# Nanobody edits against an ABC transporter domain-containing protein

Target, an ABC transporter domain-containing protein: MIQIKNVKKEFIQGQERTEVLRGVELTVEEGEFVAVMGPSGSGKSTLLQLLGGLDLPTDGEILIDGHQLSEMNEKERTIFRRKQIGFVFQNYQLLPTLTVEENVAFPLHADGRLTKENQQTVVELLEAVGLNGLGRKRASLLSGGQQQRVAIARALVNQPSVLLADEPTGNLDRHRAEDILALMCKFNRESKQTIIMVTHDIFAAGFADRIILFKDGVIDQVISRKDDDYAQYVANFMA

Starting nanobody (both chains are numbered sequentially): DVQLVESGGGLVQPGGSLRLSCAASESISSLRSLAWYRQGPGEQRELVAVIRDNGNAYYADSVKGRFTISRDNAKNMVYLLMSNLRPEDTAVYYCNRIYGKPWGQGTQVTVSS

Co-folded model of the target and the binder:
């Protein structure tokens, strides 16, 4: 469970104070797939950075699986990120000289947790993302869609509390984007993996259980799959 | 390779209870998530419950409030306590790691109507 309790974030640049988040209140249940949408500058990327433990809120609290991120020091946040957070980026951020399996296993090496059981997890994740037999191939030789599959496997190898995806299909054509979103849904449904995805693309957002619309540093609207009018809202955005 | 072997299935009347067991061949203490799945006749395998290393458990909506997953790291065991069983709970039940393959043989649970 992820709890965001009256979270505020401001940045100070010289004498200017810019409020990027102005009191965000949101609960994400375990196993939920949530999409965060909004115009450029609405605060959605800032929220993702706070949830990822890359920065601290100016005020309010963030709890992930009972861990209070806002009370952690930098060392504690670094350990928390390695163990509990999986990141997927628009530009993949793979190590291009490493093989597919080396990229996927990299978080295990960094955490000092490479064991026989965790090595088996690497092989199984590569199969689950549809990269059977490609483990020894250099990541730089893969297509964009394949690279994003490697990035997803890497993000999941430590079995994180949450997968944070920043525009995960932004560099992919519609067909490849659909495949990646379906893969993310597969992990959400088959493994109860909690996913928070930031996107500007309503097609991508339509794969989520809830769509969170950000405006001016606050949540403007929430569209839930459990709402009677969910299908109408999604159709209206996709039209 | 961690091998997981399911047992404890059987025939039970509606409203009855059953406890499934999953024995691991190696220590499970390093495994973050372990799960029970089930597959009914002609259906896709579906997630039933997940137990994490911190004790947190998650359940499919269809079994929430009736089923309890637990783990005993000292005995290398995972359990599924099923109460108030219904005919629609009839399935082969499997225990596995979240991304794990291969699947075991499973244990059959049959709830007679």
């Amino acid at each position: 469970m992820i709890q965001i309790k009256n979270v505020k974030k401001e940045f100070i640049q010289g004498q200017e104070r810019t409020e990027v988040l102005r009191g965000v209140e949101l609960t994400v249940e375990e196993g939920e797939f949530v999409a965060v949408m909004g115009p450029s500058g609405s605060g959605k990327s800032t929220l993702l950075q706070l949830l990822g433990g890359l920065d601290l809120p100016t005020d309010g609290e963030i709890l992930i699986d009972g861990h209070q991120l806002s009370e952690m020091n930098e060392k504690e946040r670094t350990i928390f990120r390695r163990k509990q957070i999986g990141f997927v980026f628009q530009n993949y951020q793979l190590l291009p000289t490493l093989t597919v399996e080396e990229n996927v296993a990299f978080p295990l090496h960094a955490d000092g947790r490479l064991t026989k059981e965790n090595q088996q997890t690497v092989v199984e994740l590569l199969e689950a993302v549809g990269l059977n037999g490609l483990g020894r191939k250099r990541a730089s030789l893969l297509s964009g869609g394949q690279q994003q599959r490697v990035a997803i496997a890497r993000a999941l190898v430590n079995q994180p509390s949450v997968l944070l995806a920043d525009e995960p299909t932004g560099n992919l054509d519609r067909h490849r984007a659909e495949d990646i979103l379906a893969l993310m849904c597969k992990f959400n449904r088959e493994s109860k993996q909690t996913i928070i995805m930031v996107t500007h693309d309503i097609f991508a957002a339509g794969f989520a259980d809830r769509i969170i619309l950000f405006k001016d540093g606050v949540i403007d609207q929430v569209i839930s799959r459990k709402d009677d009018d969910y299908a109408q809202y999604v159709a209206n955005f996709m039209a | 390779d961690v091998q997981l072997v399911e047992s404890g299935g059987g025939l039970v009347q509606p409203g009855g209870s059953l406890r499934l067991s999953c024995a691991a061949s190696e220590s499970i203490s390093s495994l973050r998530s372990l799960a029970w799945y089930r597959q009914g006749p002609g259906e896709q395998r579906e997630l039933v419950a997940v137990i994490r290393d911190n004790g947190n458990a998650y359940y499919a909506d269809s079994v929430k409030g009736r089923f309890t997953i637990s783990r005993d790291n000292a005995k290398n065991m995972v359990y599924l306590l099923m109460s108030n069983l219904r005919p629609e709970d009839t399935a082969v039940y499997y225990c596995n790691r979240i991304y794990g393959k291969p699947w075991g043989q499973g244990t059959q649970v049959t709830v007679s109507s």

All structures and binding effects described here are computed predictions, not measurements.

## Round 1: serine 33 to valine

The starting nanobody is the first template. Its Ser33, in CDR1, hydrogen-bonds to target Gln159 through both backbone and side chain. With valine here, the binder is predicted to perform like the template, and the edit is not kept.

Val33 retains the backbone bond and packs against Gln159, although binder Leu31, Arg32 and Arg97 each give up a contact. The serine hydroxyl appears dispensable, perhaps because packing compensates.

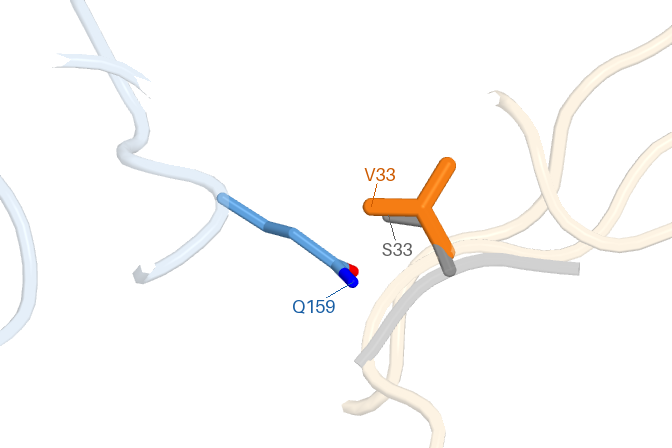
Serine 33 to valine beside target Gln159, with the old side chain in gray, the new one in orange and the target in blue. Here and below, any dashes link polar atoms that lie close in one sampled model; some don't hold up in repeat predictions, and the text doesn't count them.

## Round 2: glycine 100 to aspartate

Binder Gly100, in CDR3, only grazes target Glu124. With aspartate in its place, predicted binding drops sharply, and the template stands.

The variant cannot be placed reliably on the target. A carboxylate near Glu124 could be repelled, or the loop may need the backbone freedom of glycine.

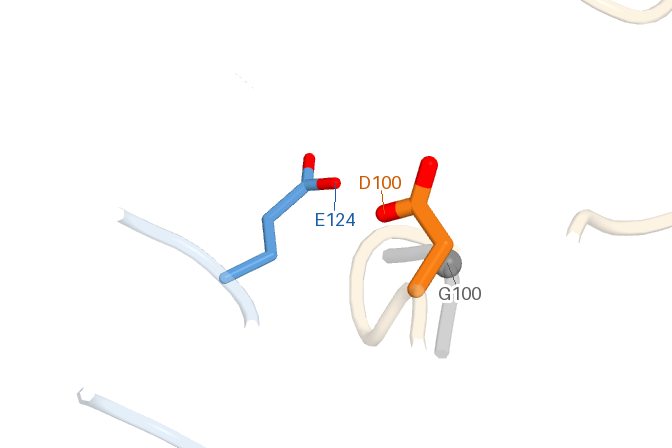
Glycine 100 to aspartate near target Glu124.

## Round 3: tyrosine 99 to valine

Binder Tyr99, in CDR3, rests against target Leu125 and Phe187. For the binder carrying valine, the modelled association is strongly disfavored relative to the template, and the edit is dropped.

No dependable binding geometry emerges. Valine is hydrophobic, but probably too short to cover both nonpolar helix residues as the aromatic ring does.

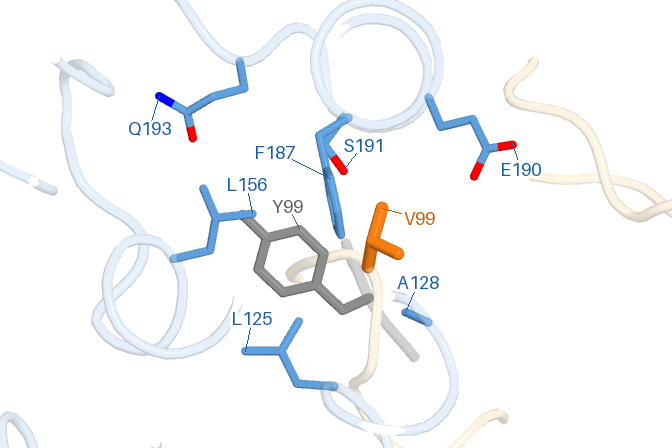
Tyrosine 99 to valine among target residues including Leu125, Leu156 and Phe187.

## Round 4: tyrosine 58 to alanine

Binder Tyr58, in CDR2, packs against target Glu30 and hydrogen-bonds to it. The alanine variant far outperforms the template in the predictions and becomes the new template.

Ala58 lies against target Lys192. Binder Asn54 and Asn56 gain hydrogen bonds to target Asp65, and framework Leu47 reaches target Glu190, while binder Arg97 leaves target Gln120. Removing the ring plausibly lets CDR2 settle against the target's loops, which would outweigh the lost Glu30 contacts.

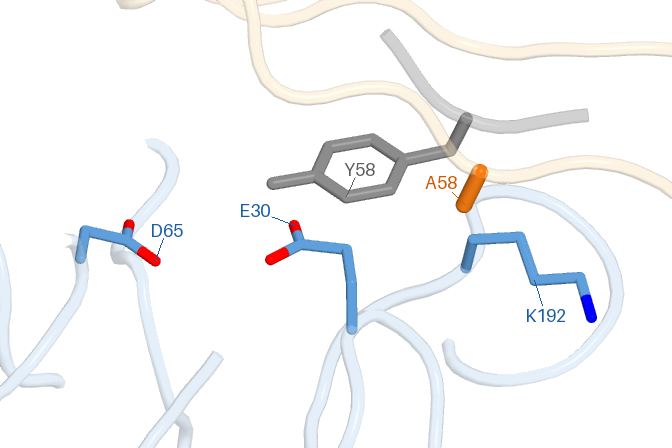
Tyrosine 58 to alanine with target Glu30, Asp65 and Lys192.

## Round 5: arginine 52 to asparagine and tyrosine 99 to asparagine

Binder Arg52, in CDR2, forms a salt bridge with target Glu30, and binder Tyr99 covers target Leu125 and Phe187. With both changed to asparagine, computed binding falls steeply, and neither edit is kept.

The variant's position on the target is uncertain. Asparagine supplies neither a positive charge for Glu30 nor a broad nonpolar face, so either edit could be responsible.

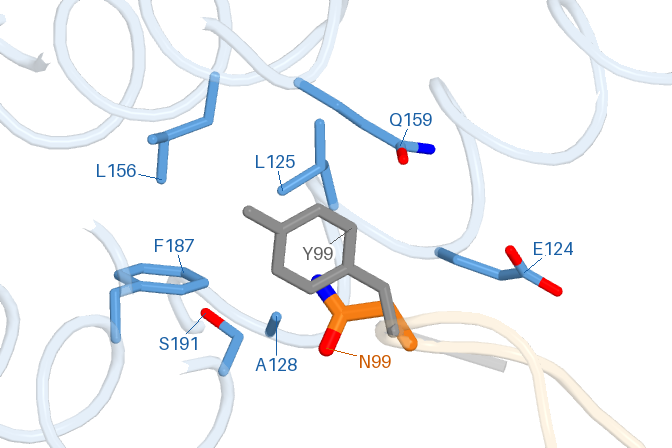
Tyrosine 99 to asparagine near target Leu125 and Phe187, with the variant laid onto the earlier design's pose.

## Round 6: isoleucine 98 to tryptophan and lysine 101 to phenylalanine

In CDR3, binder Ile98 sits against target Gln159 and Ser191, while Lys101 is at the edge of contact with target Glu124 and Glu127. For the binder carrying both aromatic residues, predicted association is heavily disfavored, so the template is unchanged.

Trp98 packs against target Leu125, Leu156, Phe187 and Ser191 and hydrogen-bonds to Ser191, while Phe101 lies on target Glu117. Binder Arg97 gains a hydrogen bond to target Thr121, and Asn54 loses its bond to target Asp65. The added contacts do not explain the decline. Crowding at position 98 and loss of charge at position 101 are both possible causes.

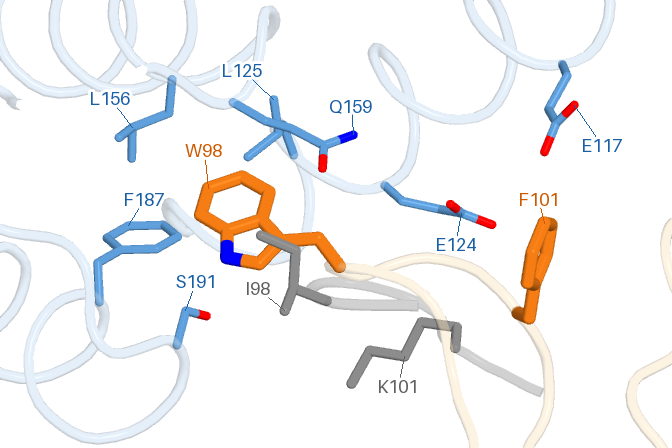
Isoleucine 98 to tryptophan and lysine 101 to phenylalanine, with target residues including Glu117, Leu125, Phe187 and Ser191.

## Round 7: arginine 32 to lysine and asparagine 56 to arginine

Binder Arg32, in CDR1, hydrogen-bonds to target Gln84 and the backbone of Lys83 and Asn158, and packs against Gln159. Binder Asn56, in CDR2, hydrogen-bonds to target Asp65. With both edits, the binder is predicted to outperform the template, and both are carried forward.

Lys32 gives up Gln84 but bonds to the backbone of Lys83, Asn158 and Gln159. Arg56 packs against Asp65 and forms a salt bridge with it, and binder Arg52 gains bonding to the backbone of target Ser191. A compact ammonium group may suit the clustered backbone carbonyls, and arginine complements the aspartate, but the contributions cannot be separated.

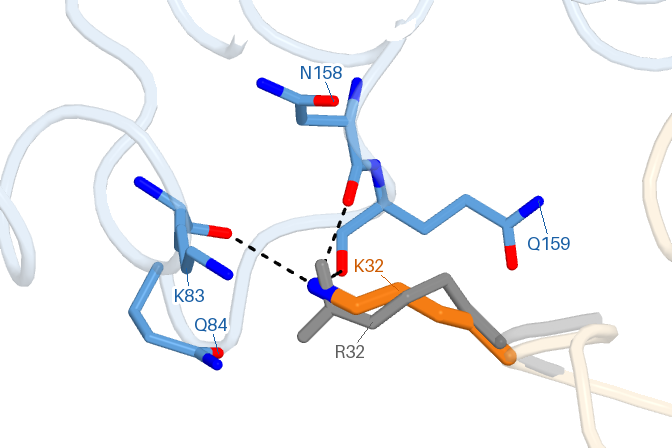
Arginine 32 to lysine with target Lys83, Gln84, Asn158 and Gln159.

## Round 8: leucine 31 to arginine and tyrosine 59 to histidine

Binder Leu31, in CDR1, touches target Glu117, and Tyr59, in CDR2, hydrogen-bonds through its backbone to target Lys192. With arginine and histidine at these positions, predicted binding stays put, and the template is retained.

Arg31 adds a salt bridge to Glu117, and His59 preserves the backbone bond, which needs no particular side chain. The new charge pair may barely repay the cost of shedding water, or the edits may offset each other.

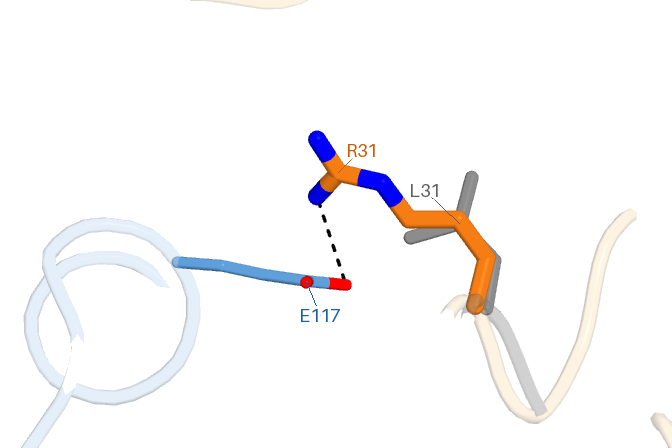
Leucine 31 to arginine beside target Glu117.

## Round 9: isoleucine 98 to tyrosine

Binder Ile98 packs against target Gln159 and Ser191. For the binder carrying tyrosine, the computed association is much less favorable than the template's, and isoleucine stays.

Tyr98 touches the same residues, so the contacts leave the loss unexplained. Together with the tryptophan variant, the result suggests that a bulky ring fits poorly here.

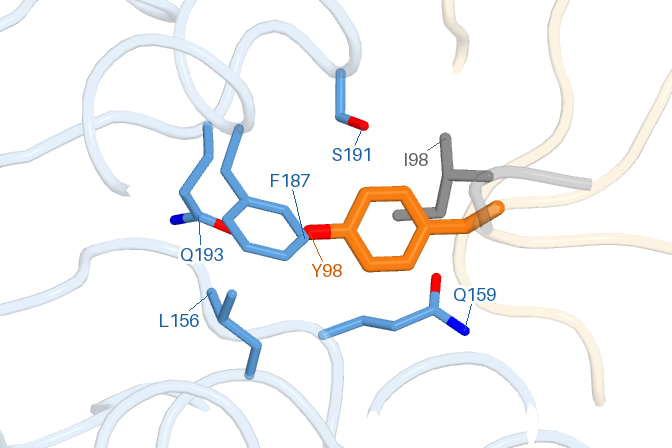
Isoleucine 98 to tyrosine among target residues including Gln159, Phe187 and Ser191.

## Round 10: lysine 32 to threonine and tyrosine 99 to arginine

Binder Lys32 bonds to the target backbone at Lys83, Asn158 and Gln159, while binder Tyr99 lies on target Leu125 and Phe187. The double variant is predicted to underperform the template by a wide margin and is set aside.

Thr32 keeps only packing against Gln159. Backbone hydrogen bonds also disappear between binder Ser33 and target Gln159, and between framework Tyr37 and target Glu190. Arg99 still touches Leu125 and Phe187, but brings a charge to a nonpolar surface. That mismatch and threonine's short reach may both contribute.

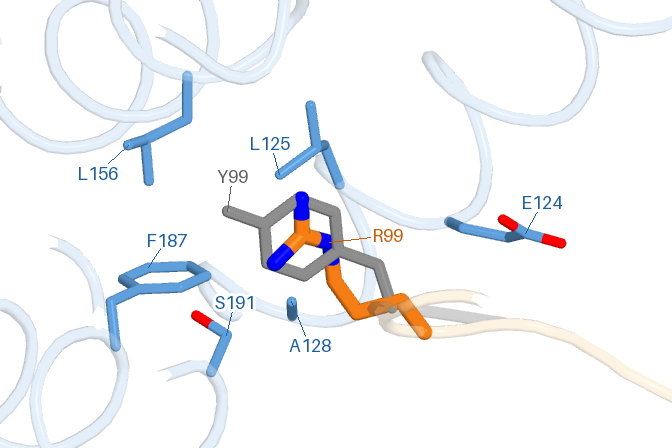
Tyrosine 99 to arginine with target residues including Glu124, Leu125 and Phe187.

## Round 11: arginine 56 to glycine and lysine 101 to threonine

In the current template, binder Arg56 forms a salt bridge with target Asp65, and binder Lys101 with target Glu127. With glycine and threonine in their places, modelled binding goes down, and neither edit is adopted.

Gly56 only brushes target Glu30, while Thr101 packs and hydrogen-bonds with target Glu124. Binder Asn54 now touches Asp65, but Tyr37 and Arg52 lose their bonds to the backbone of target Glu190 and Ser191, respectively. Binder Asp1 also comes near the like-charged target Glu117. Poorer charge complementarity is a likely cause, though it cannot be assigned to one edit.

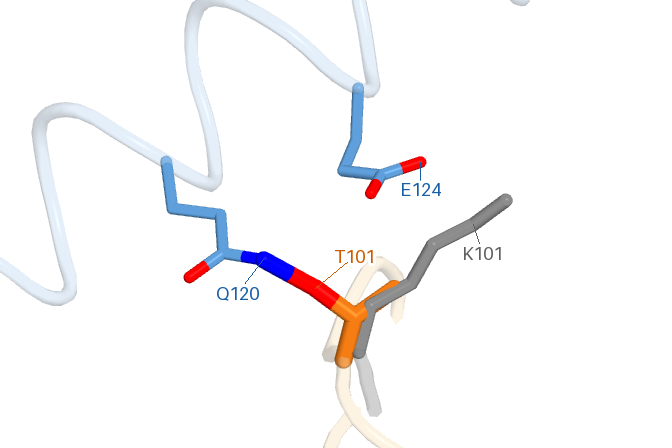
Lysine 101 to threonine near target Gln120 and Glu124, with the old binder laid onto the new pose.

## Round 12: arginine 52 to glutamine

Binder Arg52 pairs with target Glu30 and hydrogen-bonds to the backbone of target Ser191 and Lys192. For the binder carrying glutamine, predicted association is strongly disfavored, and the template stands.

Gln52 scarcely reaches Glu30 and loses the backbone bonds, although binder Arg56 gains one to target Asp65. The shorter, neutral amide apparently cannot link these target segments as arginine does.

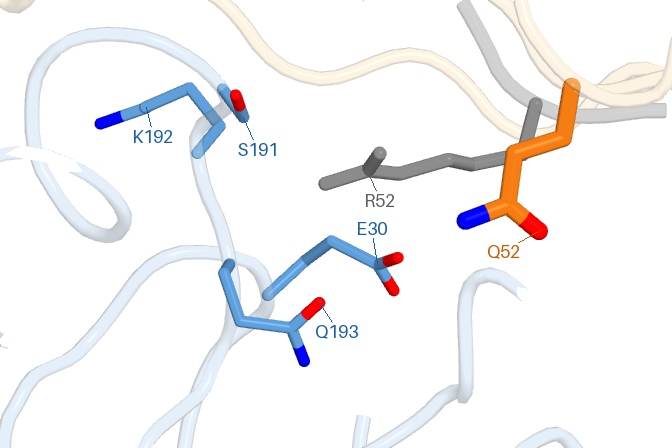
Arginine 52 to glutamine with target Glu30, Ser191, Lys192 and Gln193.

## Round 13: arginine 52 to histidine

Histidine replaces the same binder Arg52, which links target Glu30 with the Ser191 and Lys192 backbone. The variant underperforms the template in the predictions and is not kept.

His52 hydrogen-bonds to Glu30 but makes no salt bridge or backbone bonds, and binder Tyr37 loses its bond to target Glu190. Keeping some hold on Glu30 may explain why histidine costs less than glutamine.

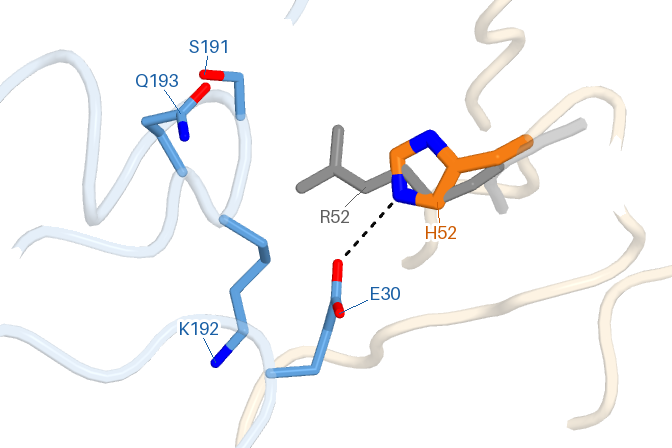
Arginine 52 to histidine with target Glu30, Ser191, Lys192 and Gln193.

## Round 14: lysine 32 to serine and arginine 97 to asparagine

Binder Lys32 engages the target backbone at Lys83, Asn158 and Gln159, and Arg97, in CDR3, forms salt bridges with target Glu117 and Glu124. With both edits, expected binding falls sharply, so both are discarded.

The modelling finds no convincing arrangement of the complex. Each edit replaces a long, positive side chain with a short, neutral one, which probably weakens both sites.

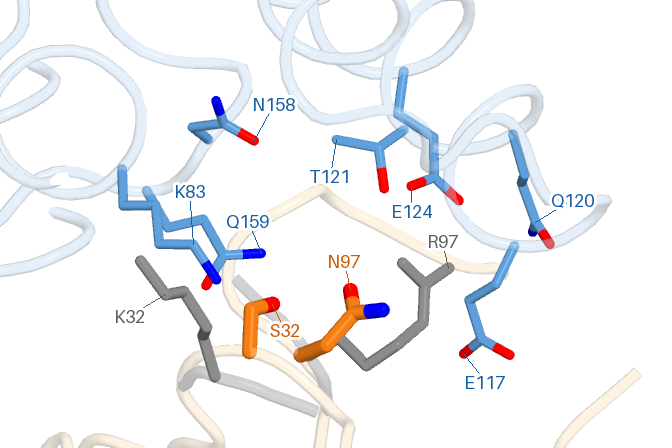
Lysine 32 to serine and arginine 97 to asparagine near target Lys83, Glu117, Glu124 and Gln159, with the variant laid onto the earlier design's pose.

## Round 15: arginine 97 to tyrosine

Binder Arg97 bridges target Glu117 and Glu124. For the binder carrying tyrosine, modelled association is disfavored relative to the template, and arginine is retained.

Tyr97 makes no consistent contact with the target. This single edit suggests that the acidic helix face prefers a positive charge to a large neutral ring.

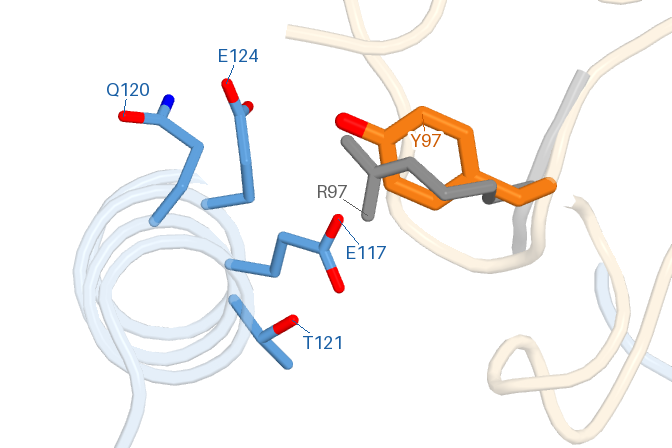
Arginine 97 to tyrosine with target Glu117, Gln120, Thr121 and Glu124.

## Round 16: lysine 32 to arginine and tyrosine 99 to valine

Binder Lys32 bonds to the target backbone at Lys83, Asn158 and Gln159, and binder Tyr99 spans target Leu125 and Phe187. With both edits, the binder is predicted to fall far short of the template, which remains in place.

Arg32 trades the Gln159 backbone bond for one to target Gln84 and approaches the like-charged target Arg113. Val99 touches Leu125 but misses Phe187. Valine alone is strongly unfavorable in round 3, so it is the likelier cause, although repulsion at position 32 may add to the loss.

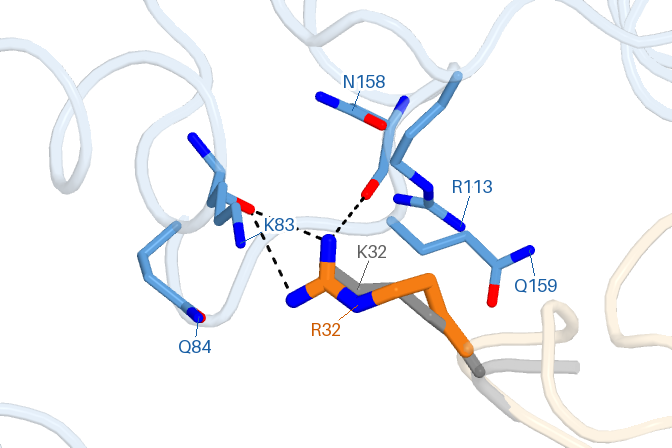
Lysine 32 to arginine with target Lys83, Gln84, Arg113, Asn158 and Gln159.

## Final design

The best design is the template from round 7, which carries tyrosine 58 to alanine, arginine 32 to lysine and asparagine 56 to arginine. It is predicted to bind far better than the starting nanobody, with moderate confidence in the modelled interface.

Final sequence: DVQLVESGGGLVQPGGSLRLSCAASESISSLKSLAWYRQGPGEQRELVAVIRDNGRAAYADSVKGRFTISRDNAKNMVYLLMSNLRPEDTAVYYCNRIYGKPWGQGTQVTVSS

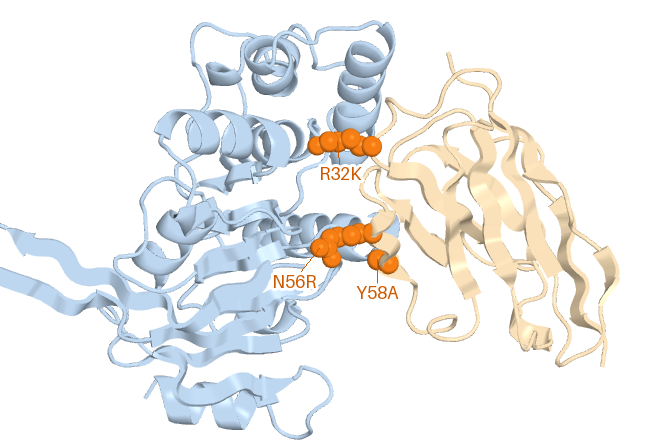
The whole final complex, with the target in pale blue, the binder in pale orange and side chains that differ from the start as orange spheres.

## What this target wants from a binder

The predictions favor long, positive side chains facing the target's acidic residues. Single edits support binder Arg52 against target Glu30 and binder Arg97 against target Glu117 and Glu124. Paired edits give less direct support to binder Arg56 at target Asp65, Lys101 at target Glu127, and Lys32 at the target backbone of Lys83, Asn158 and Gln159.

In CDR3, they favor tyrosine at position 99 over target Leu125 and Phe187, flanked by a compact isoleucine at 98 and glycine at 100. In CDR2, a small residue at position 58, next to target Lys192, gives the largest predicted gain. Binder positions 31, 33 and 59 appear more tolerant.

The predictions argue against bulky rings at binder positions 58 and 98, aspartate at 100, neutral replacements at 52 or 97, and shortening the side chain at 99. Added contacts alone are a poor guide, since a variant can gain packing or a salt bridge without any rise in predicted binding.